# Changing a three-helix minibinder against V-type ATP synthase subunit F

The starting design was a 91-residue minibinder with three helices lying against its target, V-type ATP synthase subunit F from Eubacteriales.

Target: MRFMLISDSHDALTGMRLAGVEGVLAETAEQAEAEIKKCIEDETVGIILITESLASACRQTLDELKLGRSRPLVVTVPGSKDDKCSDDVMHYVHEAIGIKI

Starting design: GKAKKLEKVARKYVRRVIKEISSKAELLLLAAIYLGLKDLLKRYRDSDDDDDEEIEEKMMTYAEAAAEVFAQLGDPEIGKEFFEEFKEILQ

Predicted complex (target, then binder):
Amino acid sequence: MRFMLISDSHDALTGMRLAGVEGVLAETAEQAEAEIKKCIEDETVGIILITESLASACRQTLDELKLGRSRPLVVTVPGSKDDKCSDDVMHYVHEAIGIKI
Amino acid sequence: GKAKKLEKVARKYVRRVIKEISSKAELLLLAAIYLGLKDLLKRYRDSDDDDDEEIEEKMMTYAEAAAEVFAQLGDPEIGKEFFEEFKEILQ
Repeated sequence: MRFMLISDSHDALTGMRLAGVEGVLAETAEQAEAEIKKCIEDETVGIILITESLASACRQTLDELKLGRSRPLVVTVPGSKDDKCSDDVMHYVHEAIGIKI
Repeated sequence: GKAKKLEKVARKYVRRVIKEISSKAELLLLAAIYLGLKDLLKRYRDSDDDDDEEIEEKMMTYAEAAAEVFAQLGDPEIGKEFFEEFKEILQ
């Protein structure tokens, strides 16, 4: 299965591509919804990753997707427009997983 | 219950894979998959009997995704071991 990142952040898209995750840039809720629909139609996409700001803007669409389908699954990732968010991501990972690096 | 056992299995394999990770993007991917699984496990623990089958299908999809992440970030054997152990407990 494939993962698809939908994000308004160039840094998130670049970083995830280096980790082997494809992504598309979406700067508005309308663009993000169009990309979500493409992912729904693509049976190879099992997981949609979406940054927090776009997830909030597309909440109704994402909620409808979760109710009506077993896949693709949607995972919200921390925002990444701000460099300071990357330090928050590391703290968040630590708090969530309970592992210090 | 099953939800606690499944979360413990997921944490076990996260701990094995995290030693192999060298970048923030890889940590974010690992965290995203783990947190998505935790959310489904919470819903599974809280669900009524009528909802269990749908949530179990979603958990199997997440287990497949997590196995691929563990294989990419660690090695293929880690992904395979996780998936078999997760599936065995869920059944």

The binder's second helix lay across a largely hydrophobic surface that included target Met16, Tyr92 and Val93. Its third helix covered target Met1, Phe3 and Leu73, while its first reached target Ile97 and Ile99.

All structures here were predicted, and every verdict on binding comes from scoring their interfaces, with nothing measured. Each variant made the binder changes in its heading to the best design so far and was compared with it.

## Leucine 35 to lysine, glutamate 54 to leucine

Binder Leu35 rested on target Tyr92 and Ala96, while Glu54 grazed target Leu67. The pair was predicted to be beneficial and was carried forward. Lys35 kept both contacts, and Leu54 settled against the target's Gly68–Ser70 loop. That added packing may explain the gain, though neither change was tested alone.

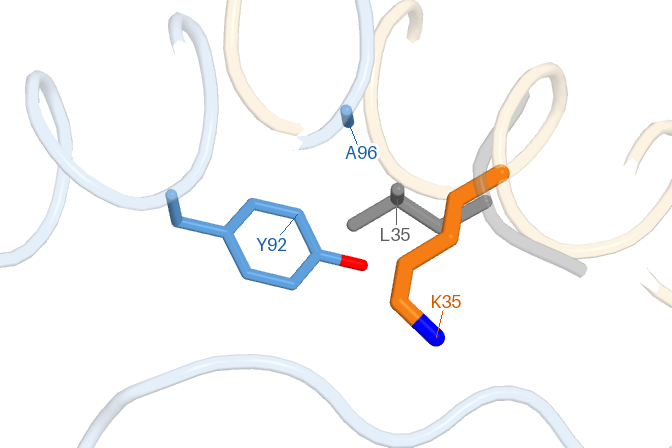
Leucine 35 to lysine beside target Tyr92 and Ala96, with the old side chain gray, the new one orange and target residues blue. Only one of the repeated predictions is pictured each time, with dashes for its possible hydrogen bonds; the description keeps to bonds found in a majority of the models.

## Lysine 24 to arginine, lysine 58 to tyrosine

Binder Lys24 hydrogen-bonded to target Ser86, and Lys58 to the backbone of target Lys66. Computed binding went down. Arg24 hardly reached the target, and Tyr58 bonded to the backbone of target Arg69 instead. Losing either original bond could have been costly.

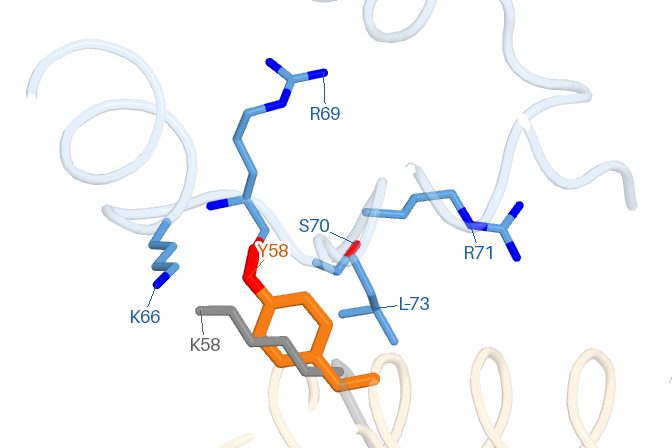
Lysine 58 to tyrosine, with target Lys66, Arg69, Ser70 and Leu73.

## Arginine 11 to lysine, glutamate 57 to asparagine

Binder Arg11 bonded to the backbone of target Ile97, and Glu57 brushed target Ser70. The changes were predicted to be neutral and were not kept. The shorter Lys11 lost the bond, suggesting it mattered little, and Asn57 remained peripheral.

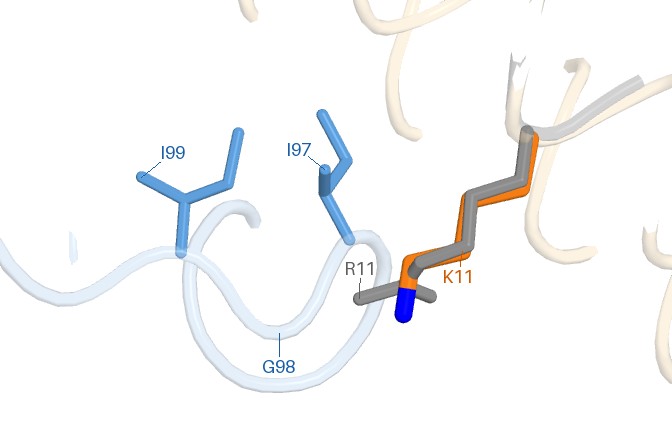
Arginine 11 to lysine near target Ile97, Gly98 and Ile99.

## Arginine 11 to glutamine, alanine 65 to histidine

Binder Arg11 held that same backbone bond, while Ala65 nestled against target Met1, Phe3 and Ile47. This variant was predicted to be deleterious. Gln11 made no lasting contact, and His65 reached target Gly46 but lost Phe3. A polar ring probably suited this hydrophobic site poorly.

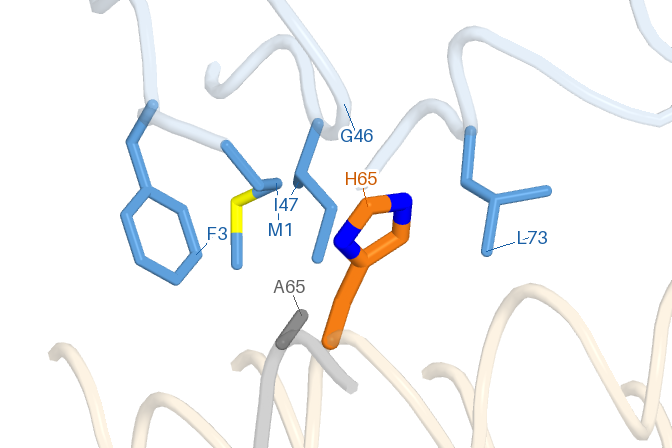
Alanine 65 to histidine among target Met1, Phe3, Gly46 and Ile47.

## Leucine 27 to valine, leucine 28 to valine

Binder Leu27 touched target Met90, Val93 and Ile101; Leu28 touched target Met16, Pro78 and Tyr92. Computed binding held steady, and the leucines stayed. Val27 retained only Val93, while Val28 traded Tyr92 for target Val77. Smaller hydrophobic side chains apparently sufficed.

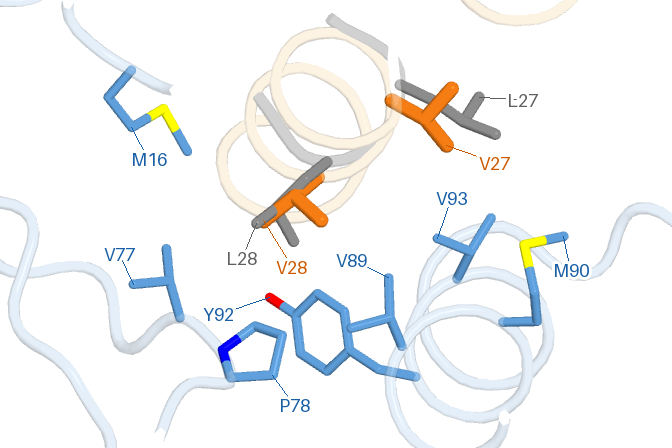
Leucines 27 and 28 to valine, with target Met16, Val77, Pro78 and Val93.

## Tyrosine 34 to glutamine, leucine 54 to phenylalanine

Binder Tyr34 lay on target Ala96 and Ile97, and Leu54 on the target's Gly68–Ser70 loop. The predicted effect was neutral, so neither change was adopted. Both replacements kept the same partners, hinting that these sites accept different shapes.

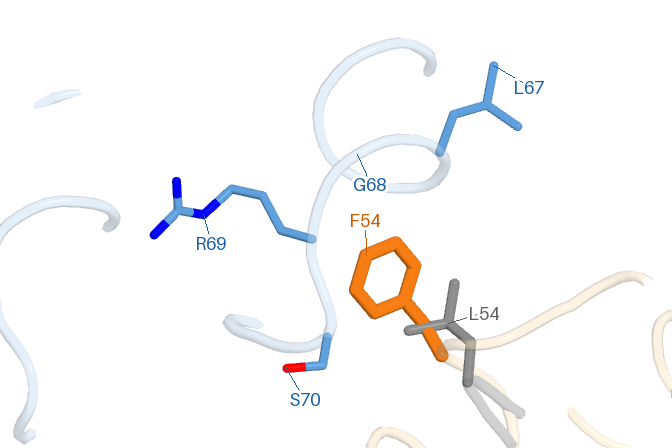
Leucine 54 to phenylalanine beside target Gly68, Arg69 and Ser70.

## Arginine 11 to glutamate, arginine 15 to methionine

Binder Arg11 bonded to target Ile97, and Arg15 leaned on target Ile99. Computed binding hardly moved, and both arginines stayed. Glu11 lost steady contact while Met15 still met Ile99, so neither positive charge seemed essential.

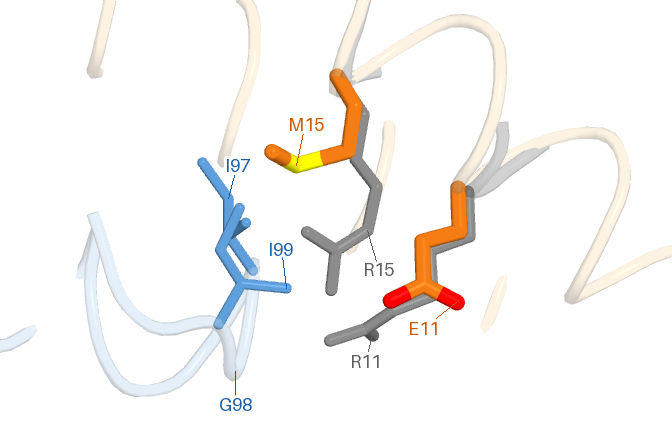
Arginine 11 to glutamate and arginine 15 to methionine near target Ile97 and Ile99.

## Leucine 27 to methionine, lysine 58 to phenylalanine

Binder Leu27 contacted target Met90, Val93 and Ile101, while Lys58 bonded to the backbone of target Lys66. Computed binding fell sharply. Met27 kept only Ile101, and Phe58 lay against target Met1, Ser70, Arg71 and Leu73. Its ring cannot replace lysine's hydrogen bond, which may have contributed, and binder Leu28 also lost target Met16.

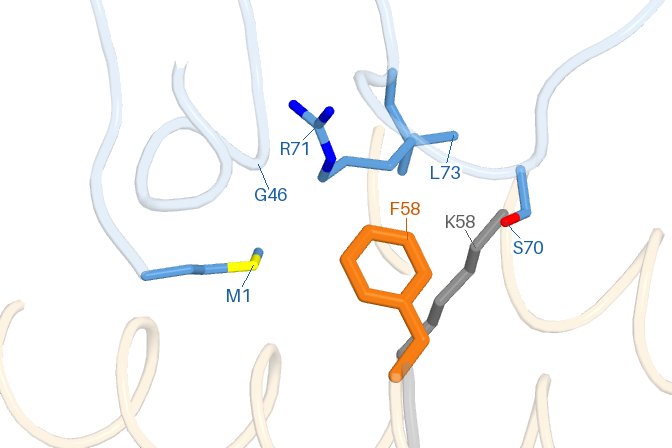
Lysine 58 to phenylalanine near target Met1, Ser70, Arg71 and Leu73, with the old binder laid onto the new pose.

## Leucine 28 to isoleucine, lysine 38 to glutamine

Binder Leu28 sat against target Met16, Pro78 and Tyr92, and Lys38 bonded to the backbone of target Ala96. This pair was predicted to be neutral and was set aside. Ile28 found hydrophobic partners in target Met16, Val77 and Val89, plausibly an even trade. Gln38 lost the bond without evident cost.

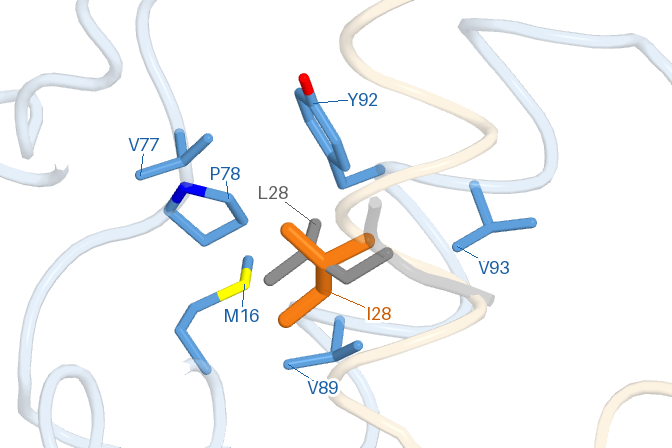
Leucine 28 to isoleucine among target Met16, Val77, Pro78 and Val89.

## Arginine 15 to leucine, alanine 31 to glycine

Binder Arg15 touched target Ile99, and Ala31 fitted against target Tyr92, Val93 and Ile97. Computed binding was essentially unchanged, and neither change was kept. Leu15 lost steady contact and Gly31 only skimmed the surface; the contacts do not explain why this was tolerated.

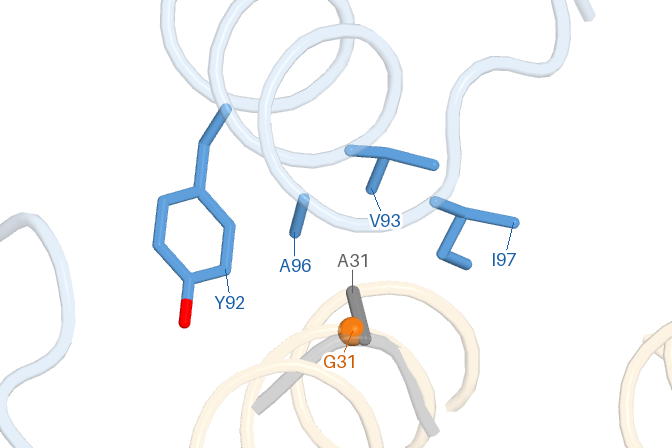
Alanine 31 to glycine facing target Tyr92, Val93, Ala96 and Ile97.

## Alanine 32 to serine, alanine 65 to leucine

Binder Ala32 lightly touched target Leu49, Val75, Val77 and Tyr92, while Ala65 met target Met1, Phe3 and Ile47. The prediction was deleterious. Ser32 bonded to Tyr92 and Leu65 added target Gly46, but binder Glu64 and Glu68 lost their hold on Met1. Leucine may have crowded its neighbors, or serine may have been too polar for its surroundings.

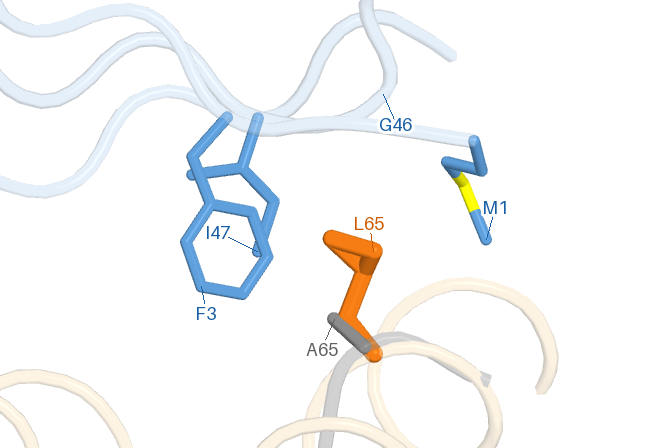
Alanine 65 to leucine, with target Met1, Phe3, Gly46 and Ile47.

## Leucine 28 to isoleucine, glutamate 64 to aspartate

Binder Leu28 contacted target Met16, Pro78 and Tyr92, and Glu64 rested on target Met1. Computed binding stayed level, so the best design so far stood. Ile28 spanned target Met16, Val77, Pro78 and Val89, and Asp64 still reached Met1. Both changes preserved side-chain character, which probably explains the small effect.

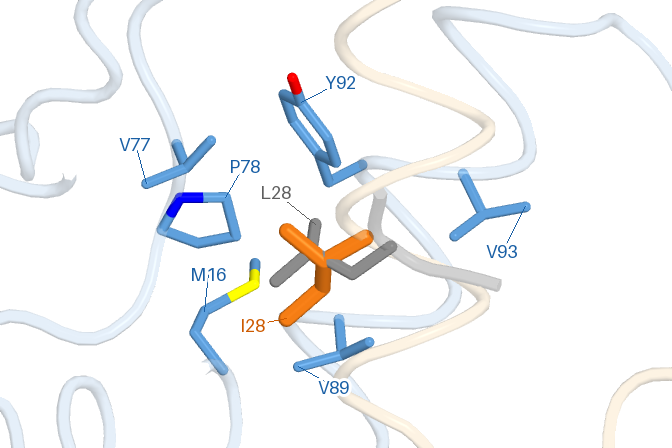
Leucine 28 to isoleucine beside target Met16, Val77, Pro78 and Val89.

## Alanine 65 to valine, glutamine 72 to arginine

Binder Ala65 faced target Met1, Phe3 and Ile47, while Gln72 bonded to the backbone of target Ala19. Computed binding went up, and both changes were kept. Val65 added target Gly46 and Leu73, perhaps filling space more compactly than histidine or leucine had. Arg72 bonded to the backbones of target Met1 and Gly20 and lay on Phe3, so either change could have driven the gain.

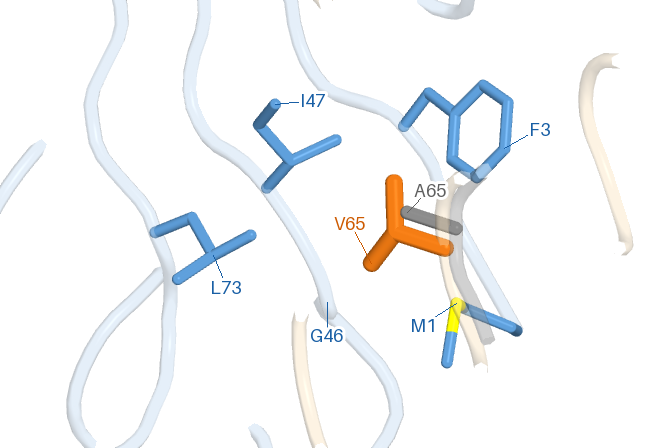
Alanine 65 to valine among target Met1, Phe3, Gly46, Ile47 and Leu73.

## Lysine 58 to phenylalanine, tyrosine 62 to phenylalanine

Binder Lys58 still bonded to the backbone of target Lys66, and Tyr62 touched target Leu73. Together the changes were predicted to be deleterious. Phe62 kept its contact, while Phe58 lay on target Arg69 and Ser70 without the bond. That loss accompanied every aromatic replacement at position 58, making it the likelier cause.

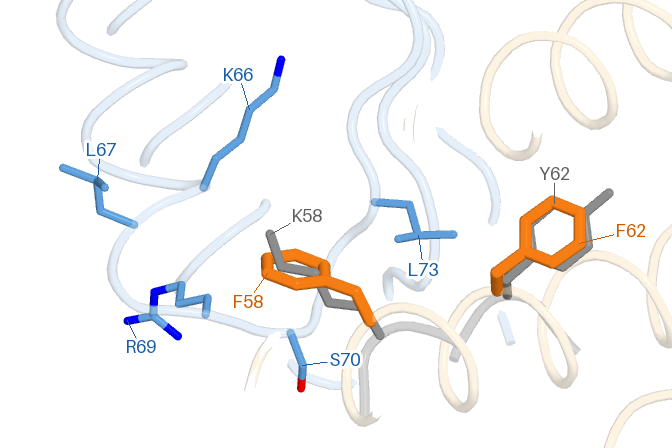
Lysine 58 and tyrosine 62 to phenylalanine, with target Lys66, Arg69, Ser70 and Leu73.

## Tyrosine 34 to leucine, arginine 43 to glutamate

Binder Tyr34 covered target Ala96 and Ile97, and Arg43 grazed target Lys66. This variant was predicted to be beneficial and became the best design so far. Leu34 kept the same partners and Glu43 made no steady contact, so their contacts offer little explanation. Removing a positive charge near Lys66 may have helped.

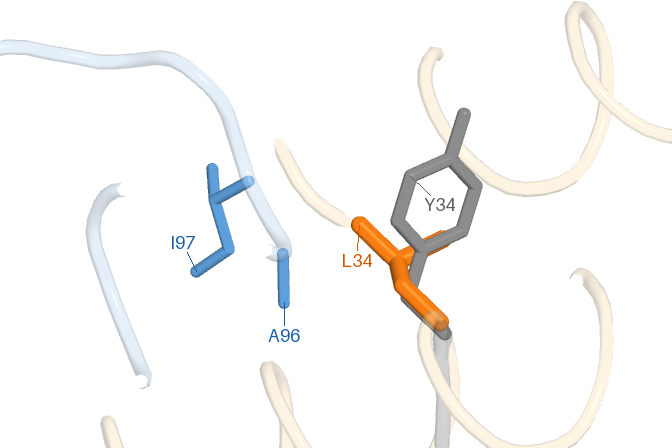
Tyrosine 34 to leucine against target Ala96 and Ile97.

## Alanine 25 to tryptophan, valine 69 to alanine

Binder Ala25 touched only target Met16, and Val69 met target Phe3. Computed binding rose, and the pair was carried forward. Trp25 spread across target Asp11, Ala12, Gly15, Met16 and Val89, while Ala69 kept Phe3. The large ring probably covered surface that alanine had left open, though its effect was not isolated.

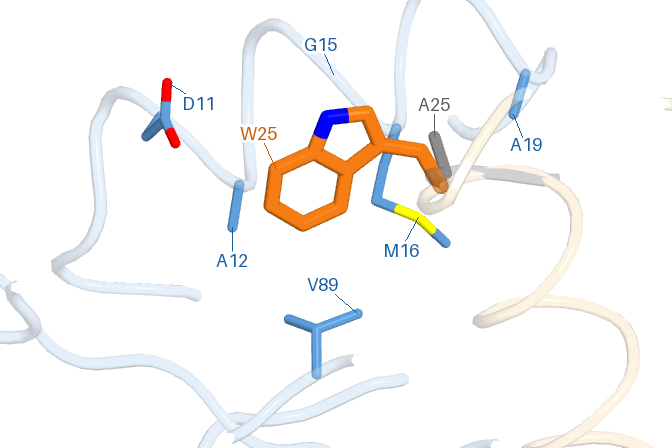
Alanine 25 to tryptophan, with target Asp11, Ala12, Gly15, Met16 and Val89.

## Leucine 29 to valine, glutamate 68 to isoleucine

Binder Leu29 contacted target Phe3 and Val21, and Glu68 lay on target Met1 and Phe3. The changes were predicted to be neutral and were left out. Val29 exchanged Val21 for target Met16, and Ile68 kept only Met1, apparently rearranging the packing without improving it.

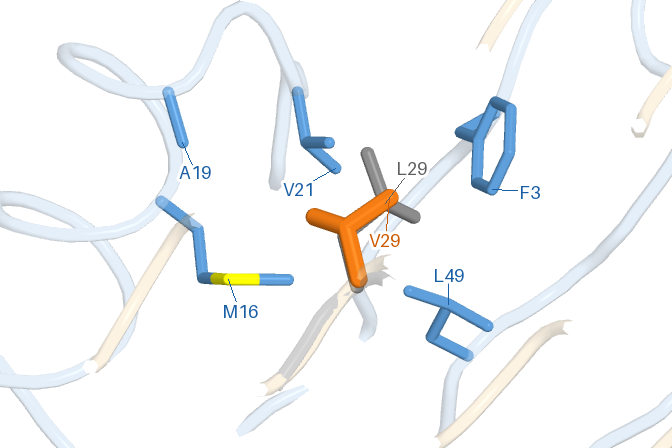
Leucine 29 to valine near target Phe3, Met16 and Val21.

## The final design

The best design overall was the variant that introduced Trp25 and Ala69, on top of Lys35, Leu54, Val65, Arg72, Leu34 and Glu43. Its predicted binding was far better than the start's, with a confidently modelled interface.

Final design: GKAKKLEKVARKYVRRVIKEISSKWELLLLAAILKGLKDLLKEYRDSDDDDDELIEEKMMTYAEVAAEAFARLGDPEIGKEFFEEFKEILQ

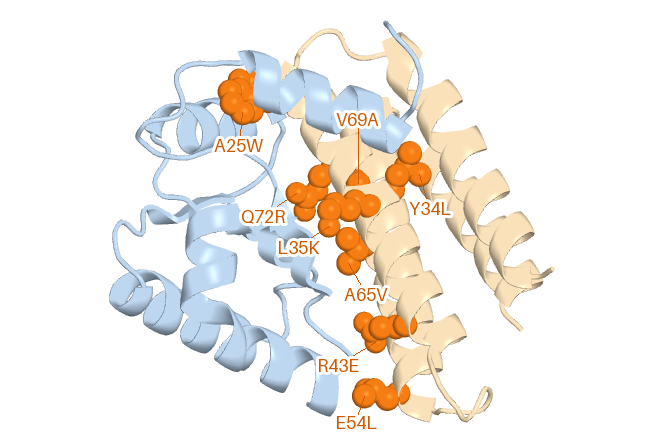
The final complex, with the target pale blue, the binder pale orange and side chains that differ from the start as orange spheres.

## What this target wants from a binder

The predictions favor a largely hydrophobic second helix, with tryptophan at binder position 25 over target Gly15 and Met16, and aliphatic side chains at 27, 28, 29 and 34. Leucine, isoleucine and valine all served at 28. Lysine suited 35, where its carbon chain could lie against target Tyr92.

On the third helix, they favor a hydrophobic residue at 54, compact valine at 65 beside target Phe3 and Ile47, a small residue at 69, and Lys58 and Arg72 to hydrogen-bond with the target's backbone. Positions 11 and 15 on the first helix appeared forgiving. Since every change was tested with a partner, these preferences are inferences, but the predictions argue against aromatic rings at 58 and against histidine or leucine at 65.